# Fitting a minibinder to a bacterial heavy metal transport/detoxification protein

The surface this binder covers runs along a helix of the target, a bacterial heavy metal transport/detoxification protein, and across the loops beside it. The 82-residue minibinder meets it with three strands and its second helix.

Target sequence: MSSHSGVQVKLADVHLCCQGCVDAVNTALMSVDGVDSGCDREKGTVTFTANDATTARMALDALAAAGFYGKSDNTQLTMRAVGDLPEGKVNSLKVSGIHNCCAPCCEAIKGAIATVDGVSGDTAKPRATTFEVTGNFSAAALIKAFNAAGFSARVE

Starting binder sequence: NGNEEEEKKLAEEARRRIREFIRENFPEYADRISLEVEVEEGTIFVEIYFEGERVAPIMLEDFRELLDLIYRFLRNFIRKLQ

Modelled complex:
Amino acid sequence: MSSHSGVQVKLADVHLCCQGCVDAVNTALMSVDGVDSGCDREKGTVTFTANDATTARMALDALAAAGFYGKSDNTQLTMRAVGDLPEGKVNSLKVSGIHNCCAPCCEAIKGAIATVDGVSGDTAKPRATTFEVTGNFSAAALIKAFNAAGFSARVE
Amino acid sequence: NGNEEEEKKLAEEARRRIREFIRENFPEYADRISLEVEVEEGTIFVEIYFEGERVAPIMLEDFRELLDLIYRFLRNFIRKLQ
Repeated sequence: MSSHSGVQVKLADVHLCCQGCVDAVNTALMSVDGVDSGCDREKGTVTFTANDATTARMALDALAAAGFYGKSDNTQLTMRAVGDLPEGKVNSLKVSGIHNCCAPCCEAIKGAIATVDGVSGDTAKPRATTFEVTGNFSAAALIKAFNAAGFSARVE
Repeated sequence: NGNEEEEKKLAEEARRRIREFIRENFPEYADRISLEVEVEEGTIFVEIYFEGERVAPIMLEDFRELLDLIYRFLRNFIRKLQ
């Protein structure tokens, strides 16, 4: 019964600014058994077919662990948060696990941070997957901003 | 600066450890796989080459997670060669 159906997921608004991003997405998805995928760099989409829903979940989690986020066309198979978020406003957060392979990635990350009310600064720089954000801001708002820009990250 | 020297030493050690891991887990393919490894601000960057062509960029902070990802990637990459 399940052997006759694959699960297809299309993720939109994934950060794919360069070949390095595309290669990192492909690497993450290659690490999951039973997944075939493709990226459209210009449209910012990642499409994959998985053997079943469990495998599709593993593919989504592998992408999130690699620091990518995309809006799923399947409401039952969406990207989920990596790690816990502190409640309320904070003055400092350590961001980690975000995809930041090049200057355009870093520019997009800083752009996302700039949309968050109450942020006063960040230490992000190209090739840094860990950095700090400071000010008086909501951690949830920061993660939402990262996700809207096509990034997944954890905070602490 | 001492930080750059320490990062170079960490990268050399990481490269050696990853090389040994690949030799142990994929002995038939190890001579066809090469690596470039850098460490910068606590992030480990690995470029995996197969017969001279880059097949995977990886960047992670945690070395154990890095080895696990390399294992799963190479296992599946090698299966598709066959």

All structures and binding outcomes here are computed predictions, and none has been measured in an experiment. Every change is to the binder, and each mutant is made from and compared with the running best, initially the starting design.

## 1. F45E and E61K

Binder Phe45, in the second strand, packs against target Arg127, while loop residue Glu61 hydrogen-bonds to target Thr129 and Thr130. Is it true that F45E with E61K would leave binding unaffected?

No, predicted binding falls sharply, and the mutant finds no reliable placement on the target. Losing the aromatic ring or reversing the charge could each be responsible. Both changes are discarded.

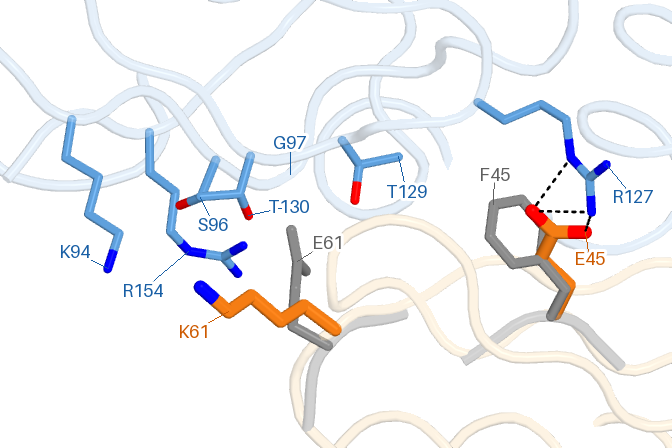
F45E and E61K near target Arg127, Thr129, Thr130 and Arg154, with old side chains gray, new ones orange and target residues blue. Here and below, any dashes link polar atoms that lie close in one sampled model; the text follows the consensus of the predictions, so the two can differ.

## 2. E40D and F77H

Glu40, in the binder's first strand, forms a salt bridge with target Arg127, and Phe77, in its second helix, only grazes target Met30. How do E40D and F77H together change binding?

They severely erode predicted binding, leaving the docking uncertain. Aspartate has a shorter reach, and histidine may unsettle the helix's packing, but their effects cannot be separated. Neither is kept.

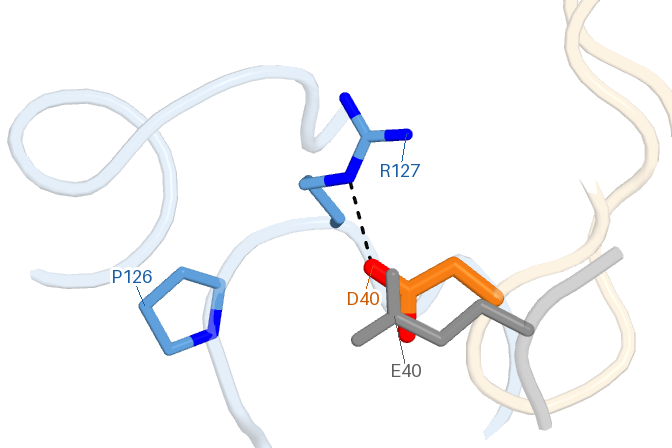
E40D beside target Pro126 and Arg127.

## 3. A56Q

Ala56, in the binder's third strand, rests against Thr27 of the target helix. Should A56Q be avoided?

Yes, predicted binding drops steeply, and no dependable complex emerges. A likely reason is that strand and helix lie too close here to admit glutamine. Alanine stays.

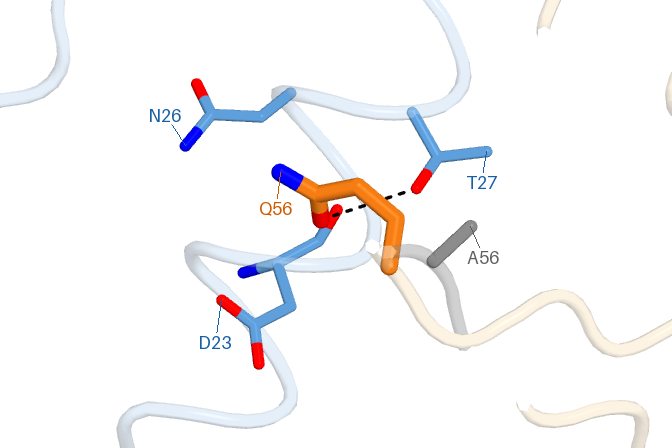
A56Q near target Asp23, Asn26 and Thr27.

## 4. E61R

Binder Glu61 hydrogen-bonds to target Thr129 and Thr130. Would E61R on its own leave binding unaffected?

No, binding is predicted to drop. Arginine loses those bonds and merely brushes Thr130. The site probably prefers a hydrogen-bond acceptor, and nearby target Arg154 may repel a positive charge. Glutamate stays.

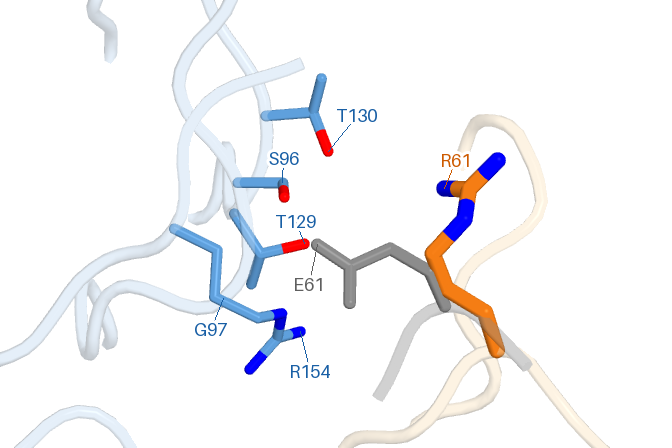
E61R among target Ser96, Gly97, Thr129, Thr130 and Arg154.

## 5. E40Q and A56K

Binder Glu40 pairs with target Arg127, and Ala56 lies against target Thr27. What do E40Q and A56K do to binding?

Predicted binding suffers badly, with no trustworthy docked arrangement. Crowding by lysine would fit the result for A56Q, though a contribution from Gln40 cannot be excluded. Both changes are dropped.

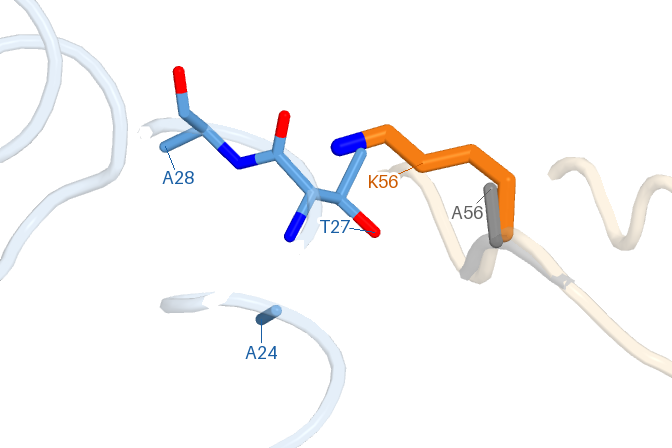
A56K, laid onto the earlier design's pose, near target Ala24, Thr27 and Ala28.

## 6. E40V

E40V replaces the binder glutamate that pairs with target Arg127 with a small, branched hydrocarbon. Should it be avoided?

No, it boosts predicted binding. Val40 packs against target Arg127 and Ala128. Binder Glu47 gains a salt bridge to Arg127, Thr43 reaches target Ala128, and Phe45 reaches target Cys101. The gain may come from this wider resettling more than from valine's own contacts. This mutant becomes the running best.

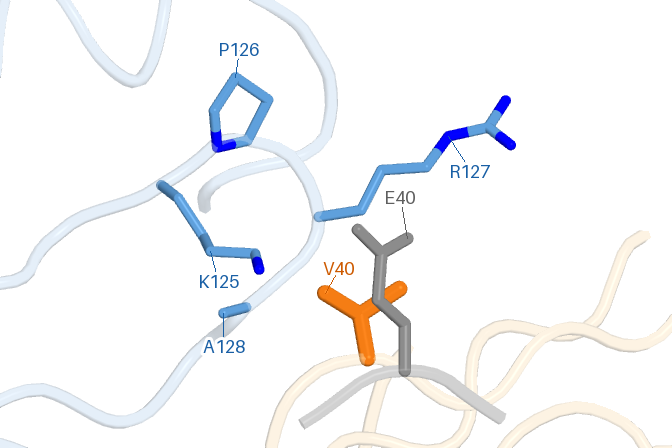
E40V beside target Lys125, Pro126, Arg127 and Ala128.

## 7. P57H

Pro57, in the binder's third strand, sits against target Asp23 and Ala24. Is it true that P57H would make no difference to binding?

No, predicted binding rises. His57 keeps those contacts, packs on target Gly20 and Cys101, and hydrogen-bonds to the Gly20 backbone. Its own backbone bonds to target Thr27. Proline has no amide hydrogen to donate, so the change probably helps through both backbone and ring, even though the new Glu47 salt bridge disappears. P57H is carried forward.

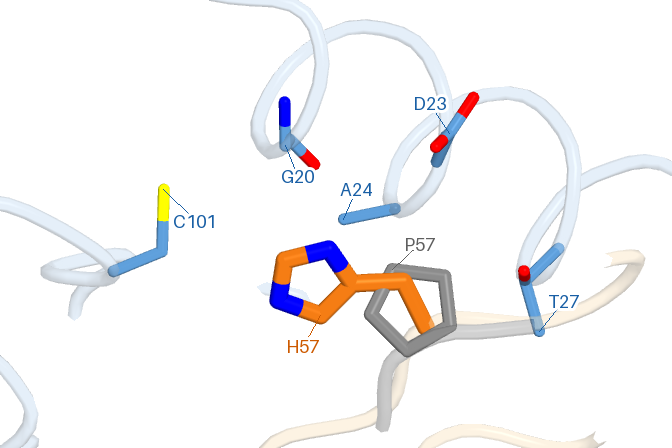
P57H among target Gly20, Asp23, Ala24, Thr27 and Cys101.

## 8. H57F

Binder His57 lies among target Gly20, Asp23, Ala24 and Cys101, with hydrogen bonds to Gly20 and Thr27. How does H57F change binding?

It improves predicted binding. Phe57 gives up the Gly20 hydrogen bond and the Ala24 contact, but still packs on Gly20, Asp23 and Cys101 and keeps the backbone bond to Thr27. Covering this patch with a nonpolar ring seems to be worth more than histidine's polar bond. Phe57 joins the running best.

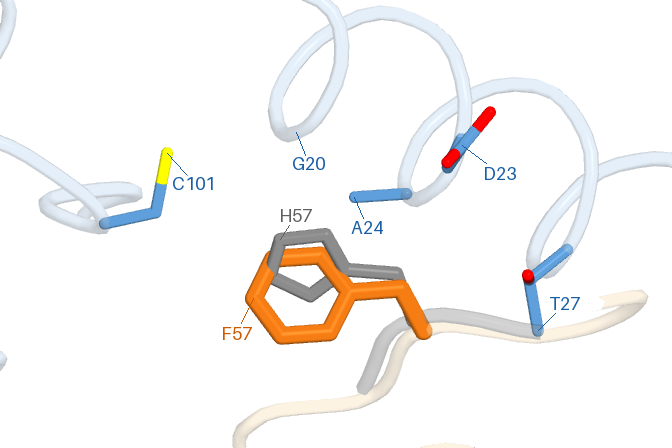
H57F among target Gly20, Asp23, Ala24, Thr27 and Cys101.

## 9. R75N

Arg75, in the binder's second helix, forms a salt bridge with target Asp33. Should R75N be avoided?

Not necessarily, since it is predicted to be neutral. Asn75 makes no lasting target contact, and binder Asn76 loses its hydrogen bond to Asp33. These may be exposed interactions that water readily replaces. The running best keeps Arg75.

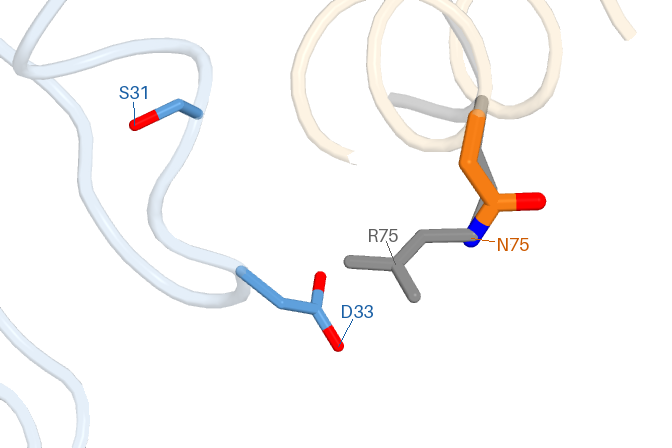
R75N near target Ser31 and Asp33.

## 10. N3G

Asn3, at the start of the binder's first helix, has no stable contact with the target. Would N3G leave binding unaffected?

Yes, the prediction is essentially the same. Glycine also stays clear of the target, and extra flexibility so near the chain's end probably matters little. It is not adopted.

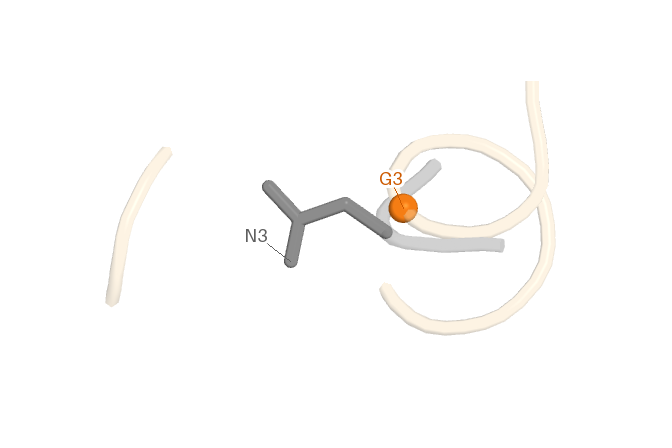
N3G, with no target residue close enough to be drawn.

## 11. F57Y and M59P

In the binder's third strand, Phe57 covers target Gly20, Asp23 and Cys101, while Met59 packs on target His99, Cys101 and Thr129. What happens to binding with F57Y and M59P?

Predicted binding weakens. Tyr57 trades Gly20 for Ala24 and keeps its other contacts, while Pro59 only skims Thr129. The lost packing at 59 is a plausible cause, especially as proline suits strands poorly, but tyrosine may share the blame. Neither is kept.

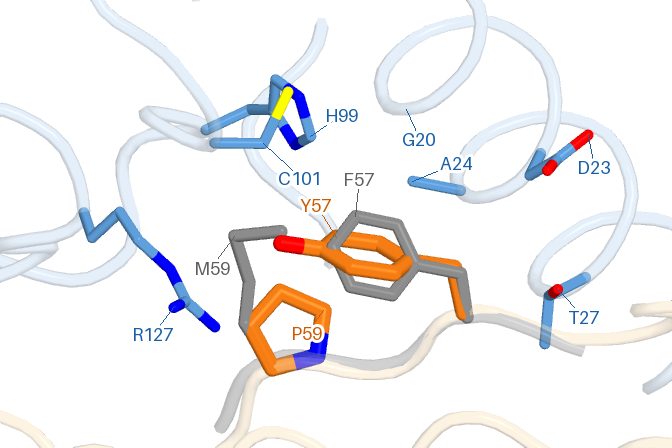
F57Y and M59P near target Gly20, Asp23, Ala24, Thr27, His99 and Cys101.

## 12. A56G

Binder Ala56 sets its methyl group against target Thr27. Is A56G a change to avoid?

Not necessarily, as predicted binding holds about level. Gly56 hardly reaches Thr27. Given the glutamine and lysine mutants, being small appears to matter more here than the contact itself. Alanine remains.

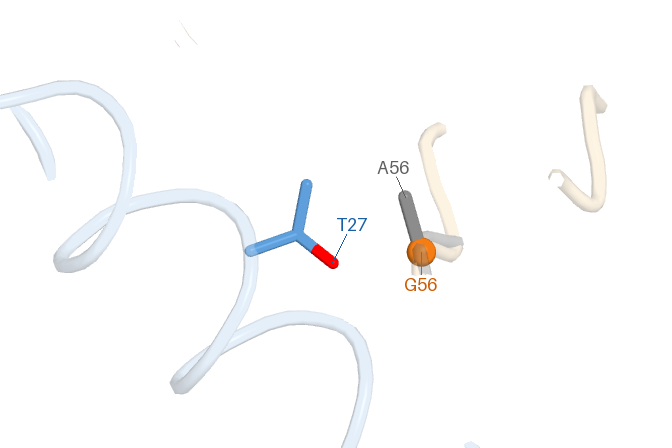
A56G beside target Thr27.

## 13. V40S

Binder Val40 now packs against target Arg127. Is it true that V40S would leave binding unaffected?

Yes, the modelled binding scarcely moves. Ser40 makes only glancing contact with Arg127, while binder Met59 picks up target Asn100. Valine's packing therefore seems dispensable in this design. The running best is unchanged.

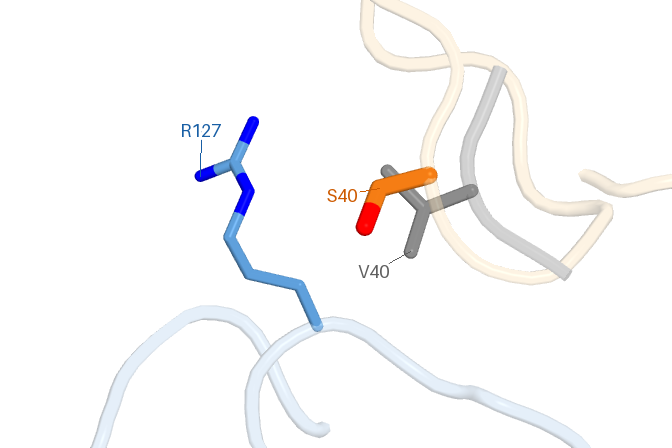
V40S beside target Arg127.

## 14. V40E and M59L

Binder Val40 leans on target Arg127, and Met59 on target His99, Cys101 and Thr129. How do V40E and M59L change binding?

Together they boost predicted binding. Glu40 packs on Arg127 and restores the salt bridge, while Leu59 keeps methionine's partners. Binder Glu61 gains a bond to the target's Thr130 backbone, and Arg75 and Asn76 lose their polar links to target Asp33.

Leucine may fill the site with less flexibility, or glutamate may suit the interface better now than it did earlier. Neither can be credited alone, and both are carried forward.

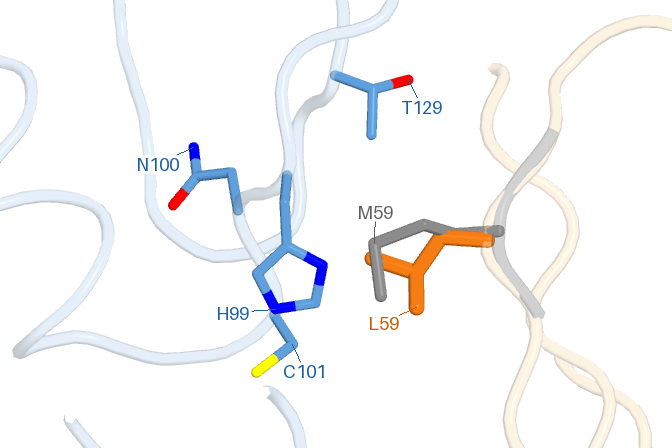
M59L among target His99, Asn100, Cys101 and Thr129.

## 15. N3E

Binder Asn3 lies away from the target. Should N3E, which adds a negative charge there, be avoided?

Not necessarily, for the predicted effect is neutral. Glu3 forms no persistent contact either, presumably because it is too distant. Asparagine stays.

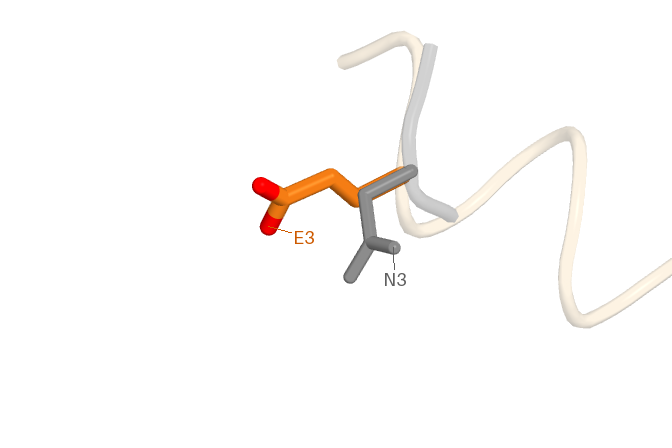
N3E, with no target residue near enough to show.

## 16. L60K and L66A

Neither Leu60, in the binder's third strand, nor Leu66, in its second helix, consistently touches the target. Would L60K with L66A leave binding unaffected?

No, binding is predicted to rise. Lys60 hydrogen-bonds to the backbone of target Ala65, while Ala66 remains out of contact. Binder Glu61 loses its bond to the Thr130 backbone, but gains one to the backbone of target Gly97 and packs on Ser96 and Thr129. Lysine's reach and the reseated loop may explain the gain, though L66A could contribute indirectly. Both enter the running best.

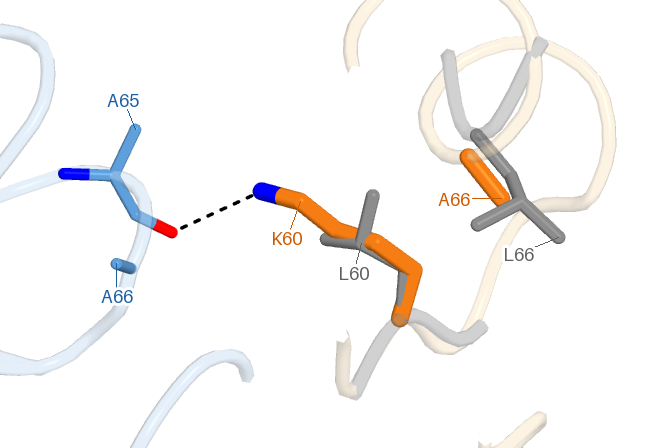
L60K and L66A, with target Ala65 and Ala66.

## 17. I58A

Ile58, in the binder's third strand, packs against target Thr27. What does I58A do to binding?

It leaves predicted binding much as it is. Ala58 scarcely meets Thr27, and binder Glu40, Glu41 and Leu59 lose some packing, while Lys80 gains a bond to the backbone of target Val35. That may compensate, but the contacts give no clear explanation. Isoleucine is retained.

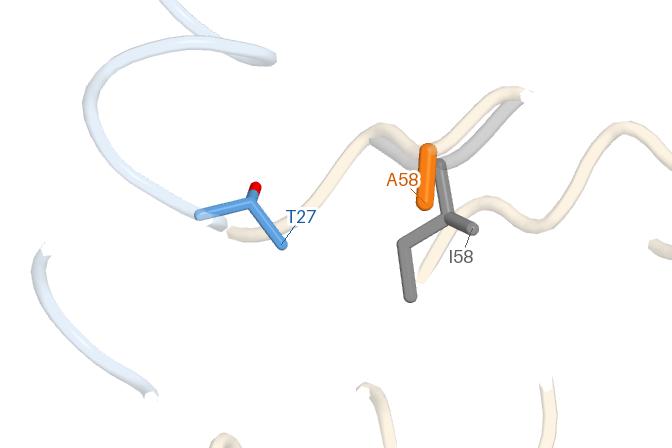
I58A beside target Thr27.

## 18. T43I

Thr43, in the binder's second strand, packs on target Thr129 and hydrogen-bonds to both its side chain and its backbone. Should T43I be avoided?

Yes, predicted binding drops sharply. Ile43 still packs on Thr129 but makes neither hydrogen bond. Binder Glu41 loses its packing on target Ala128, and Glu61 its packing on Ser96 and Thr129. Threonine's hydroxyl probably anchors this part of the interface, so Thr43 stays.

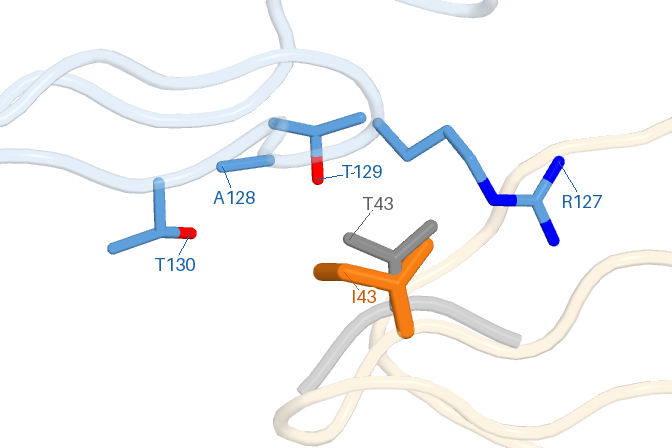
T43I near target Arg127, Ala128, Thr129 and Thr130.

## What this target wants from a binder

The best design overall is mutant 16, which differs from the start by P57F, M59L, L60K and L66A, with position 40 back at glutamate. Its predicted binding is far better than the starting design's, and its interface is modelled with confidence.

Final binder sequence: NGNEEEEKKLAEEARRRIREFIRENFPEYADRISLEVEVEEGTIFVEIYFEGERVAFILKEDFREALDLIYRFLRNFIRKLQ

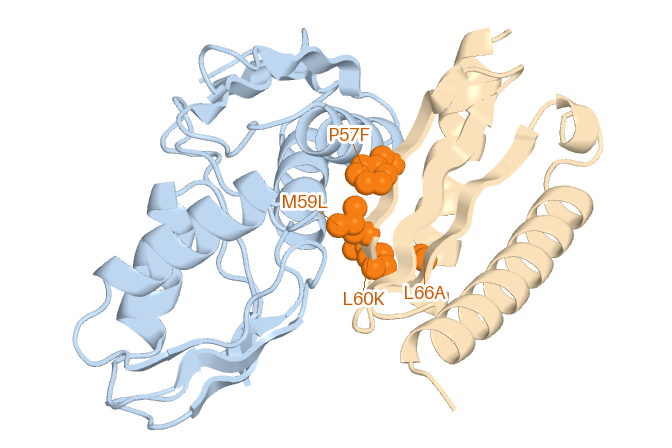
The whole final complex, with the target pale blue, the binder pale orange and side chains that differ from the start as orange spheres.

Along the target helix, the predictions favor a small residue at binder position 56 and a nonpolar ring at 57, whose backbone can bond to target Thr27. They also favor hydrophobic packing from 59 against target His99, Cys101 and Thr129, and lysine at 60 reaching the Ala65 backbone, although Leu59 and Lys60 each arrive with another change.

Around target Thr129, they favor precise polar partners: a hydroxyl at binder position 43 and a carboxylate at 61, which in the final model also pairs with target Arg154. Binder Glu38, Glu40 and Phe45 surround target Arg127, though position 40 also accepts valine or serine. The binder's second helix covers target Met30 and Ser31, and Arg54, Arg79 and Lys80 pair with target Asp23, Asp33 and Asp36, contacts that no mutant tests directly.

Positions 3, 58 and 75 tolerate the changes tried. The predictions argue against long side chains at 56, positive charge at 61, a purely hydrocarbon side chain at 43 and, less certainly, proline in the third strand.